Scientist: What surface does this 94-residue minibinder cover on its target, a DUF2786 domain-containing protein from Burkholderiaceae?
Target: MTTPAERTKAVIETRRFLQMLASDDSLTDPSKIREAAMRLLRHYPLDVDLAVSAAAFPNVWLSPEASQPRSAVGVDRKTRHRF
Starting binder: SRKALAEFLLNTALGFALAGLVDEETIEFFGLVAAKELGGDPKKYIEAFKNSEEFLKKLEELKKNIGDAEAVDRASKEFIEAAEKIFDEVEKSS

The predicted pose of the binder on its target:
Amino acid sequence: MTTPAERTKAVIETRRFLQMLASDDSLTDPSKIREAAMRLLRHYPLDVDLAVSAAAFPNVWLSPEASQPRSAVGVDRKTRHRF
Amino acid sequence: SRKALAEFLLNTALGFALAGLVDEETIEFFGLVAAKELGGDPKKYIEAFKNSEEFLKKLEELKKNIGDAEAVDRASKEFIEAAEKIFDEVEKSS
């Protein structure tokens, strides 16, 4: 069974892939895929939408902040890895 | 691989199910990606997805069940199976 963390990660990675398709100018043809990805991205969920869904359905979704603890790392972590 | 492609389509659909609507733009995207990955005419893939009552039913069940983890898992597996049937149908008719 897919966990909330796995499901949220899959949607985030899919959004990133759509962003790559929408910005990829290495395609040899004028790509209907690039244009389709641009159109889909207008409505595809952002991190805030995933966070709202995780609050409503925590057994299905995990908040993106919880799945990316780097932004929530405490003082005991090595600060050289912070941006 | 065909299963990895179907999983990509599923994850795209899950995002739009959360946002409230999968529409014709999403179906067109499915057909374009399927043709790019599997070969063939994107129009045939788009028409096959649009006209498959089974696929559209599984897509709708995904949307209905977006708040129930076990139901989403079942709908997800059935979505993948329905998508793979579409791939088979188009490849056979190509």

Colleague: A largely helical face, with hydrophobic side chains bordered by charged ones. The structures and binding changes all come from a computational model, not from measurement.

Scientist: Does the T12L variant outperform the starting design?

Colleague: Yes, it is predicted to, and becomes the reference. In the binder's first helix, threonine only grazes the target, while leucine rests against target Thr14 and Leu18, probably burying more nonpolar surface.

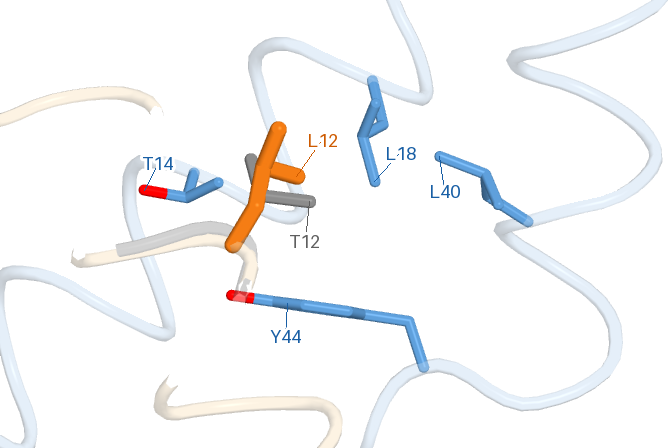
T12L near target Thr14, Leu18, Leu40 and Tyr44, with the old side chain gray, the new orange and the target blue. Each close-up shows one of several predicted models, with close polar atoms joined by dashes; the text counts only contacts that most of the models share.

Scientist: Is the L14F version a better binder than the reference?

Colleague: No, it is predicted to be far poorer. Leucine skims target Arg7, Val11 and Trp61. Phenylalanine leans on Trp61, but binder Leu18 loses target Asp49, so the ring may disturb the neighboring fit.

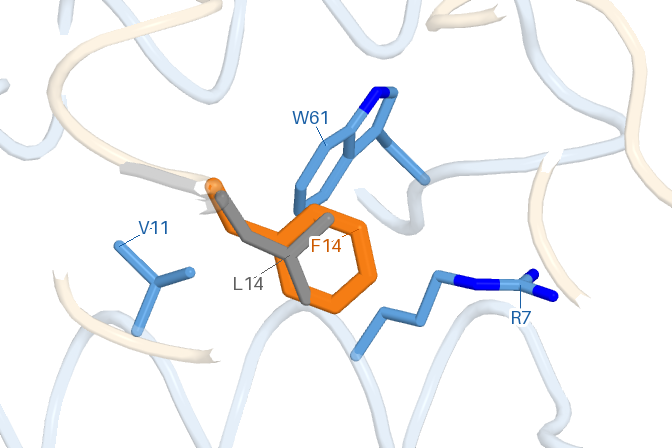
L14F beside target Arg7, Val11 and Trp61.

Scientist: Do L9F, L12T, L32K and A75I together cost us binding?

Colleague: Yes, heavily, in the prediction, and the complex has no reliable arrangement. Restoring binder Thr12 undoes the earlier swap, and L32K puts positive charge near target Lys32, but neither can be singled out.

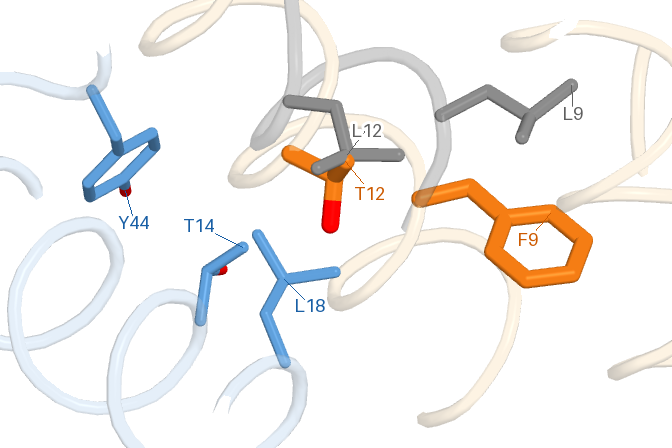
L12T and L9F with target Thr14, Leu18 and Tyr44.

Scientist: Do A69I, E70A and D73L damage the interface?

Colleague: Yes, predicted binding suffers greatly, and placement becomes uncertain. All sit in the binder's fifth helix, where Asp73 forms a salt bridge with target Arg7 and a hydrogen bond to the target's Thr2 backbone. Leucine's side chain can make neither, which may contribute.

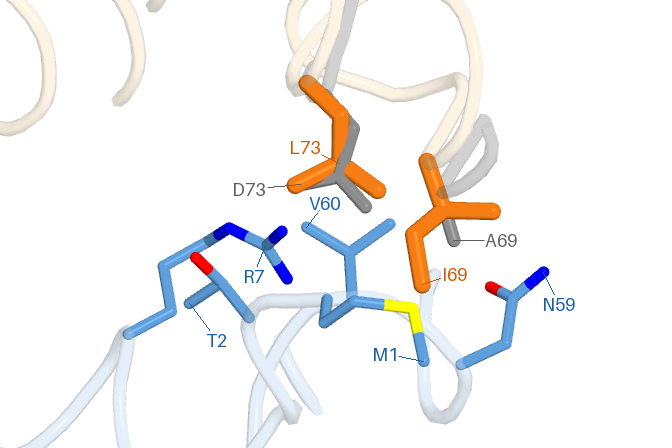
A69I and D73L with target Met1, Thr2, Arg7, Asn59 and Val60.

Scientist: Is the variant with F16Y, E25N and F29L predicted to bind more strongly?

Colleague: No, far more weakly, with no dependable docking. It alters both binder rings touching target Leu40 and removes the charge pairing with target Arg39. Any of these could matter.

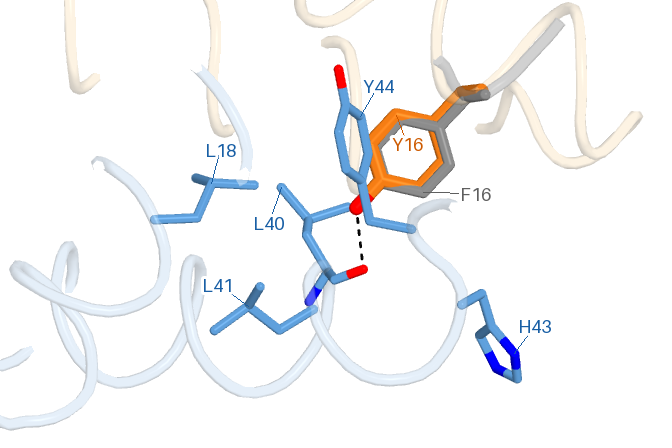
F16Y among target Leu18, Leu40, Leu41, His43 and Tyr44.

Scientist: Does combining G15A, A19K and A75I outperform the reference?

Colleague: Yes, in the model, so all three carry forward. Binder Ala15 fits against target Val11, Tyr44 and Pro45, which glycine hardly reaches. Binder Lys19 extends farther than alanine, pairing with target Asp49 and hydrogen-bonding to the target's His43 backbone. Binder position 75 makes no lasting contact either way. The first-helix swaps plausibly help, though neither is isolated.

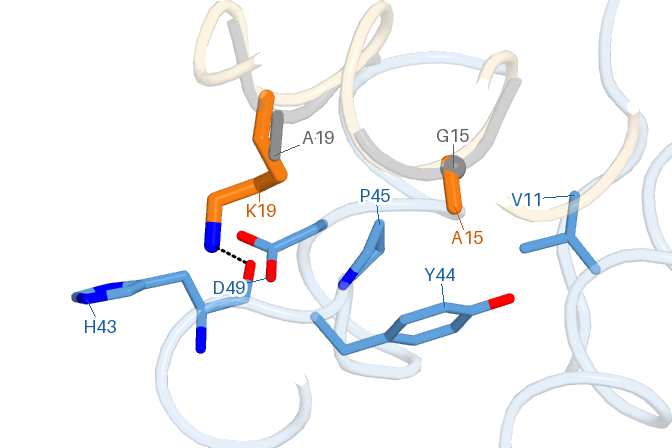
A19K and G15A with target Val11, His43, Tyr44, Pro45 and Asp49.

Scientist: Is the E25D version a better binder?

Colleague: No, they are predicted to be on par, so the reference stays. In the binder's second helix, Glu25 only brushes target Arg39, whereas Asp25 and nearby Glu28 both form salt bridges to it. Water may compete for these pairings, leaving little gain.

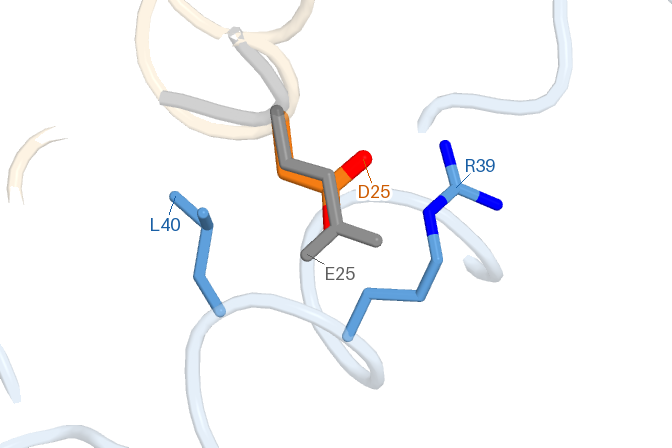
E25D beside target Arg39 and Leu40.

Scientist: Do A15F, K19L, E25Y and F29W cost us anything?

Colleague: Yes, much of the predicted binding, and the binder's position is unresolved. Three side chains grow bulkier and the charge facing target Asp49 disappears. Crowding is plausible but unproven.

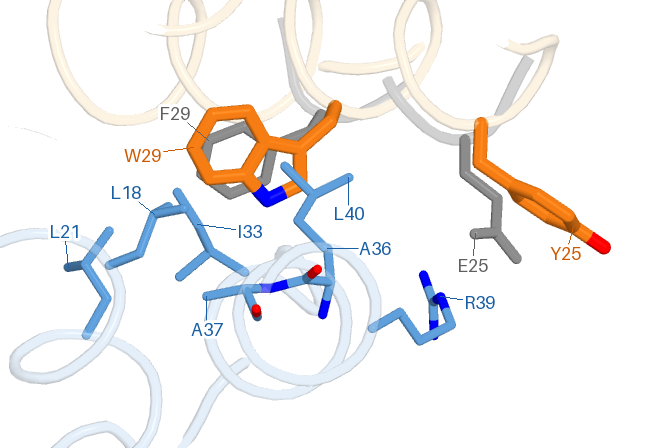
F29W and E25Y overlaid on the reference pose, with target Leu18, Leu21, Ile33, Ala36, Arg39 and Leu40.

Scientist: Do F8R, L12Y, L18T and A69V harm the interface?

Colleague: Yes, severely in the model, which finds no trustworthy fit. Binder Phe8 normally covers target Thr14 and Phe17, and binder Leu18 covers target Pro45, Ser53 and Trp61. Polar replacements may suit these patches poorly.

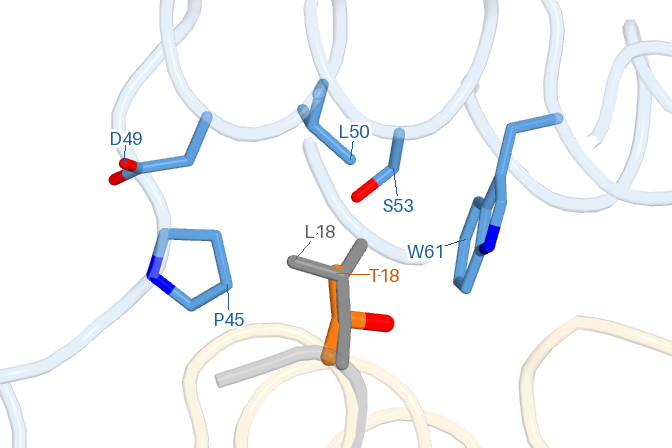
L18T overlaid on the reference pose, with target Pro45, Asp49, Leu50, Ser53 and Trp61.

Scientist: Should F8T, N11R, L32F and A69W together bind more strongly?

Colleague: No, predicted binding is much weaker, with no settled orientation. Binder Phe8 again loses its ring, while larger residues replace binder Asn11, beside target Ala10 and Thr14, and binder Ala69, beside target Asn59. The causes cannot be separated.

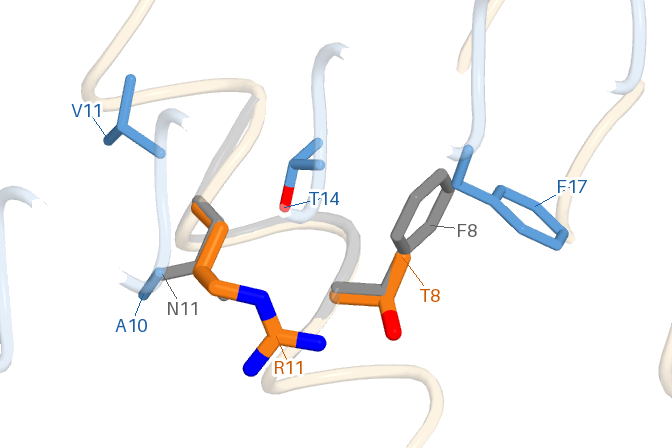
N11R and F8T overlaid on the reference pose, with target Ala10, Val11, Thr14 and Phe17.

Scientist: Does the variant with L12I, K36M, F55L and I80L outperform the reference?

Colleague: Yes, it is predicted to, and becomes the new reference. Binder Ile12 keeps target Thr14 but loses target Leu18, Met36 touches target Ile33 less than lysine does, and binder positions 55 and 80 have no consistent contact. Binder Glu25 and Glu28 now engage target Arg39, but the contacts do not clearly explain the gain.

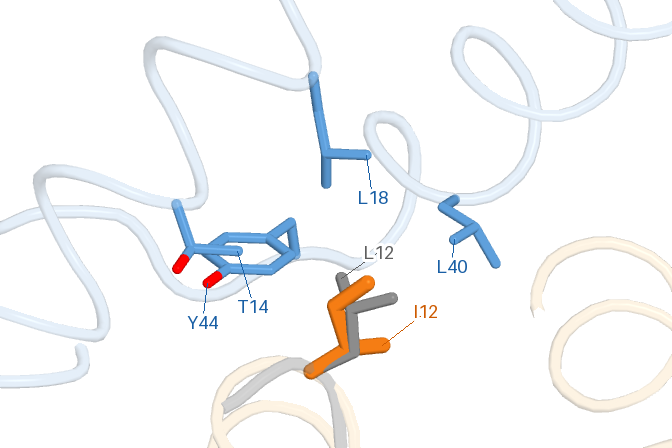
L12I near target Thr14, Leu18, Leu40 and Tyr44.

Scientist: Do F16Y, L18I and I66Q make a better binder?

Colleague: No, a poorer one, as modelled. Binder Tyr16 hydrogen-bonds to the target's Leu40 backbone but loses target His43, while binder Ile18 keeps leucine's partners. Binder loop residue 66 shifts from target Trp61 to Phe57. The new hydrogen bond may not repay the lost packing.

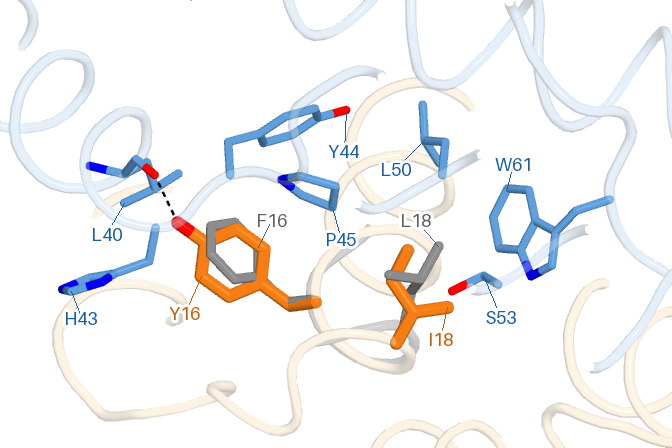
L18I and F16Y with target Leu40, His43, Tyr44, Pro45, Ser53 and Trp61.

Scientist: Is there a binding cost to K19N, L21Q, T26M and L32F?

Colleague: Yes, a large predicted one. Short, neutral Asn19 on the binder keeps only target Pro45, losing the salt bridge and hydrogen bond, and binder Gln21 lets go of target His43. Binder Met26 still hardly meets the target, and Phe32's added contact with target Ile33 apparently cannot compensate.

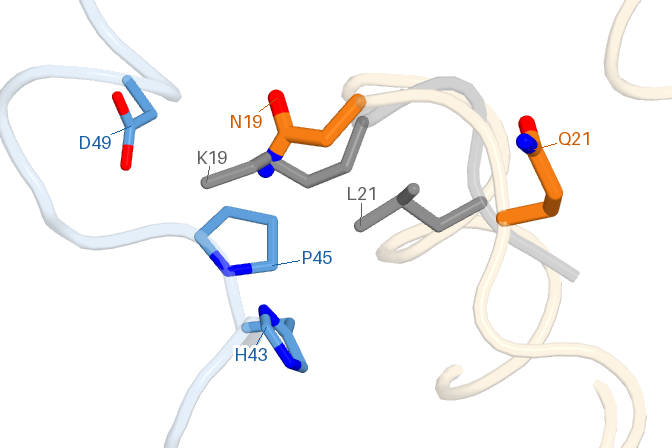
K19N and L21Q with target His43, Pro45 and Asp49.

Scientist: Does F29M damage the interface?

Colleague: Yes, predicted binding suffers badly. The phenylalanine spans target Leu18, Leu21, Ile33, Ala36, Ala37 and Leu40, while methionine keeps only Ala36 and Leu40. A slim, flexible chain probably cannot fill this hydrophobic pocket as the ring does.

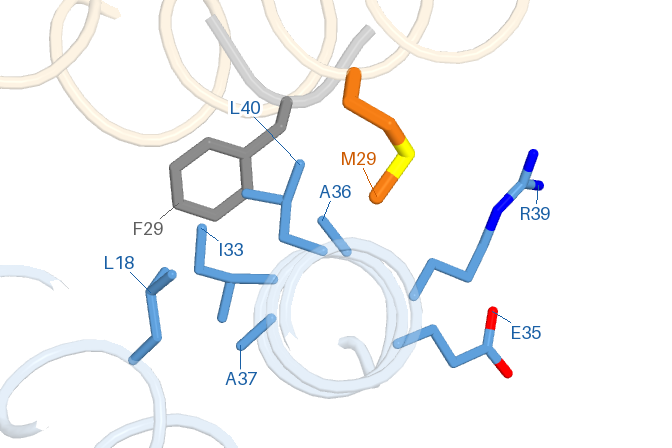
F29M among target Leu18, Ile33, Ala36, Ala37, Arg39 and Leu40.

Scientist: Is the variant with L14I, L21V and V72K predicted to bind more strongly?

Colleague: No, far more weakly, and its placement is doubtful. Binder Leu14 and Val72 both lie against target Arg7, so a lysine there might be repelled. Valine might also fall short of target His43.

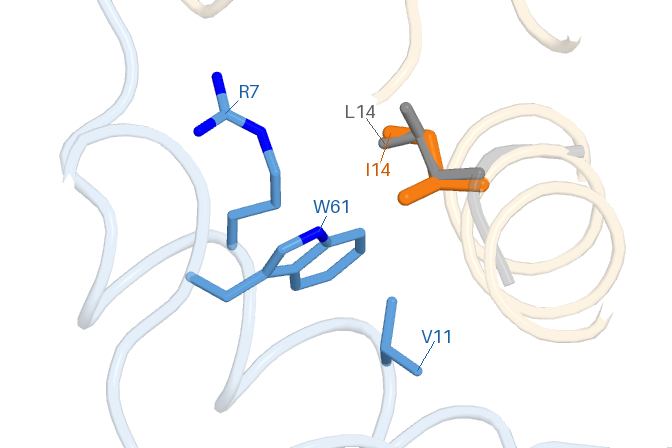
L14I overlaid on the reference pose, with target Arg7, Val11 and Trp61.

Scientist: Do L14F, M36Q, G67F and D73E outperform the reference?

Colleague: No, they fall far below it in the prediction. Binder Glu73 keeps the bridge to target Arg7, Phe67 reaches target Phe57 and Trp61, and Gln36 meets target Ile33. Yet binder Lys19 loses its hydrogen bond, and binder Phe29 and Ala69 each lose a contact. L14F is a suspect, given its result alone.

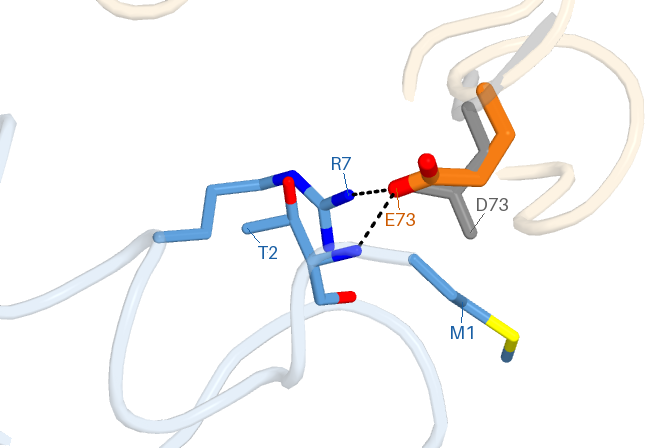
D73E beside target Met1, Thr2 and Arg7.

Scientist: Is the version with K19L, G67D and D73M a better binder?

Colleague: No, it is predicted to be much poorer. Binder Leu19 and Met73 still touch the target, but the salt bridges to target Asp49 and Arg7 vanish, along with the backbone hydrogen bonds. Binder Asp67 meets nonpolar target Phe57. Packing probably cannot replace those polar links.

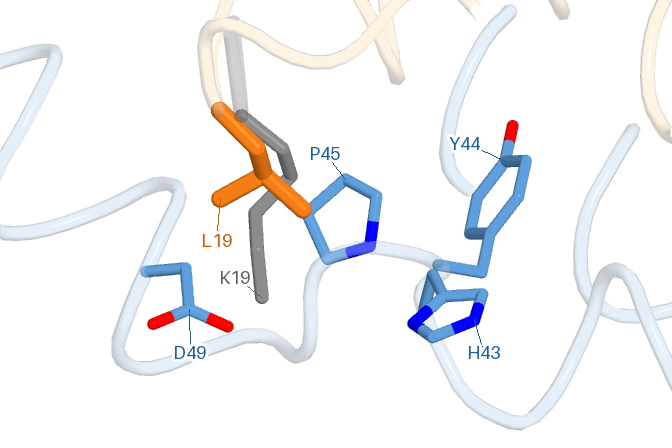
K19L with target His43, Tyr44, Pro45 and Asp49.

Scientist: Which design is best overall?

Colleague: The one carrying T12I, G15A, A19K, K36M, F55L, A75I and I80L. It is predicted to bind far better than the start, with a confidently modelled interface.
Final binder: SRKALAEFLLNIALAFALKGLVDEETIEFFGLVAAMELGGDPKKYIEAFKNSEELLKKLEELKKNIGDAEAVDRISKEFLEAAEKIFDEVEKSS

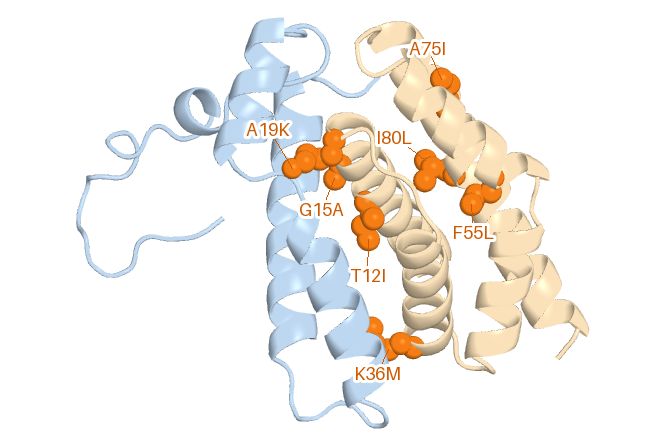
The final complex, target pale blue and binder pale orange, with side chains that differ from the start as orange spheres.

Scientist: So what does this target want from a binder?

Colleague: The predictions favor hydrophobic packing flanked by complementary charges. Single swaps support phenylalanine at binder position 29 in the pocket around target Leu40, leucine at 14, and leucine over threonine at 12, where isoleucine also serves. Either acid suits position 25, facing target Arg39.

Combined swaps, less conclusively, favor binder Phe8, Phe16 and Leu18 on the target's nonpolar patches, a small Ala15 against target Tyr44 and Pro45, Lys19 facing target Asp49, and Asp73 facing target Arg7. They argue against stripping those charges or making the hydrophobic anchors polar. Above all, the model disfavors trading away the ring at binder position 29 or adding one at 14.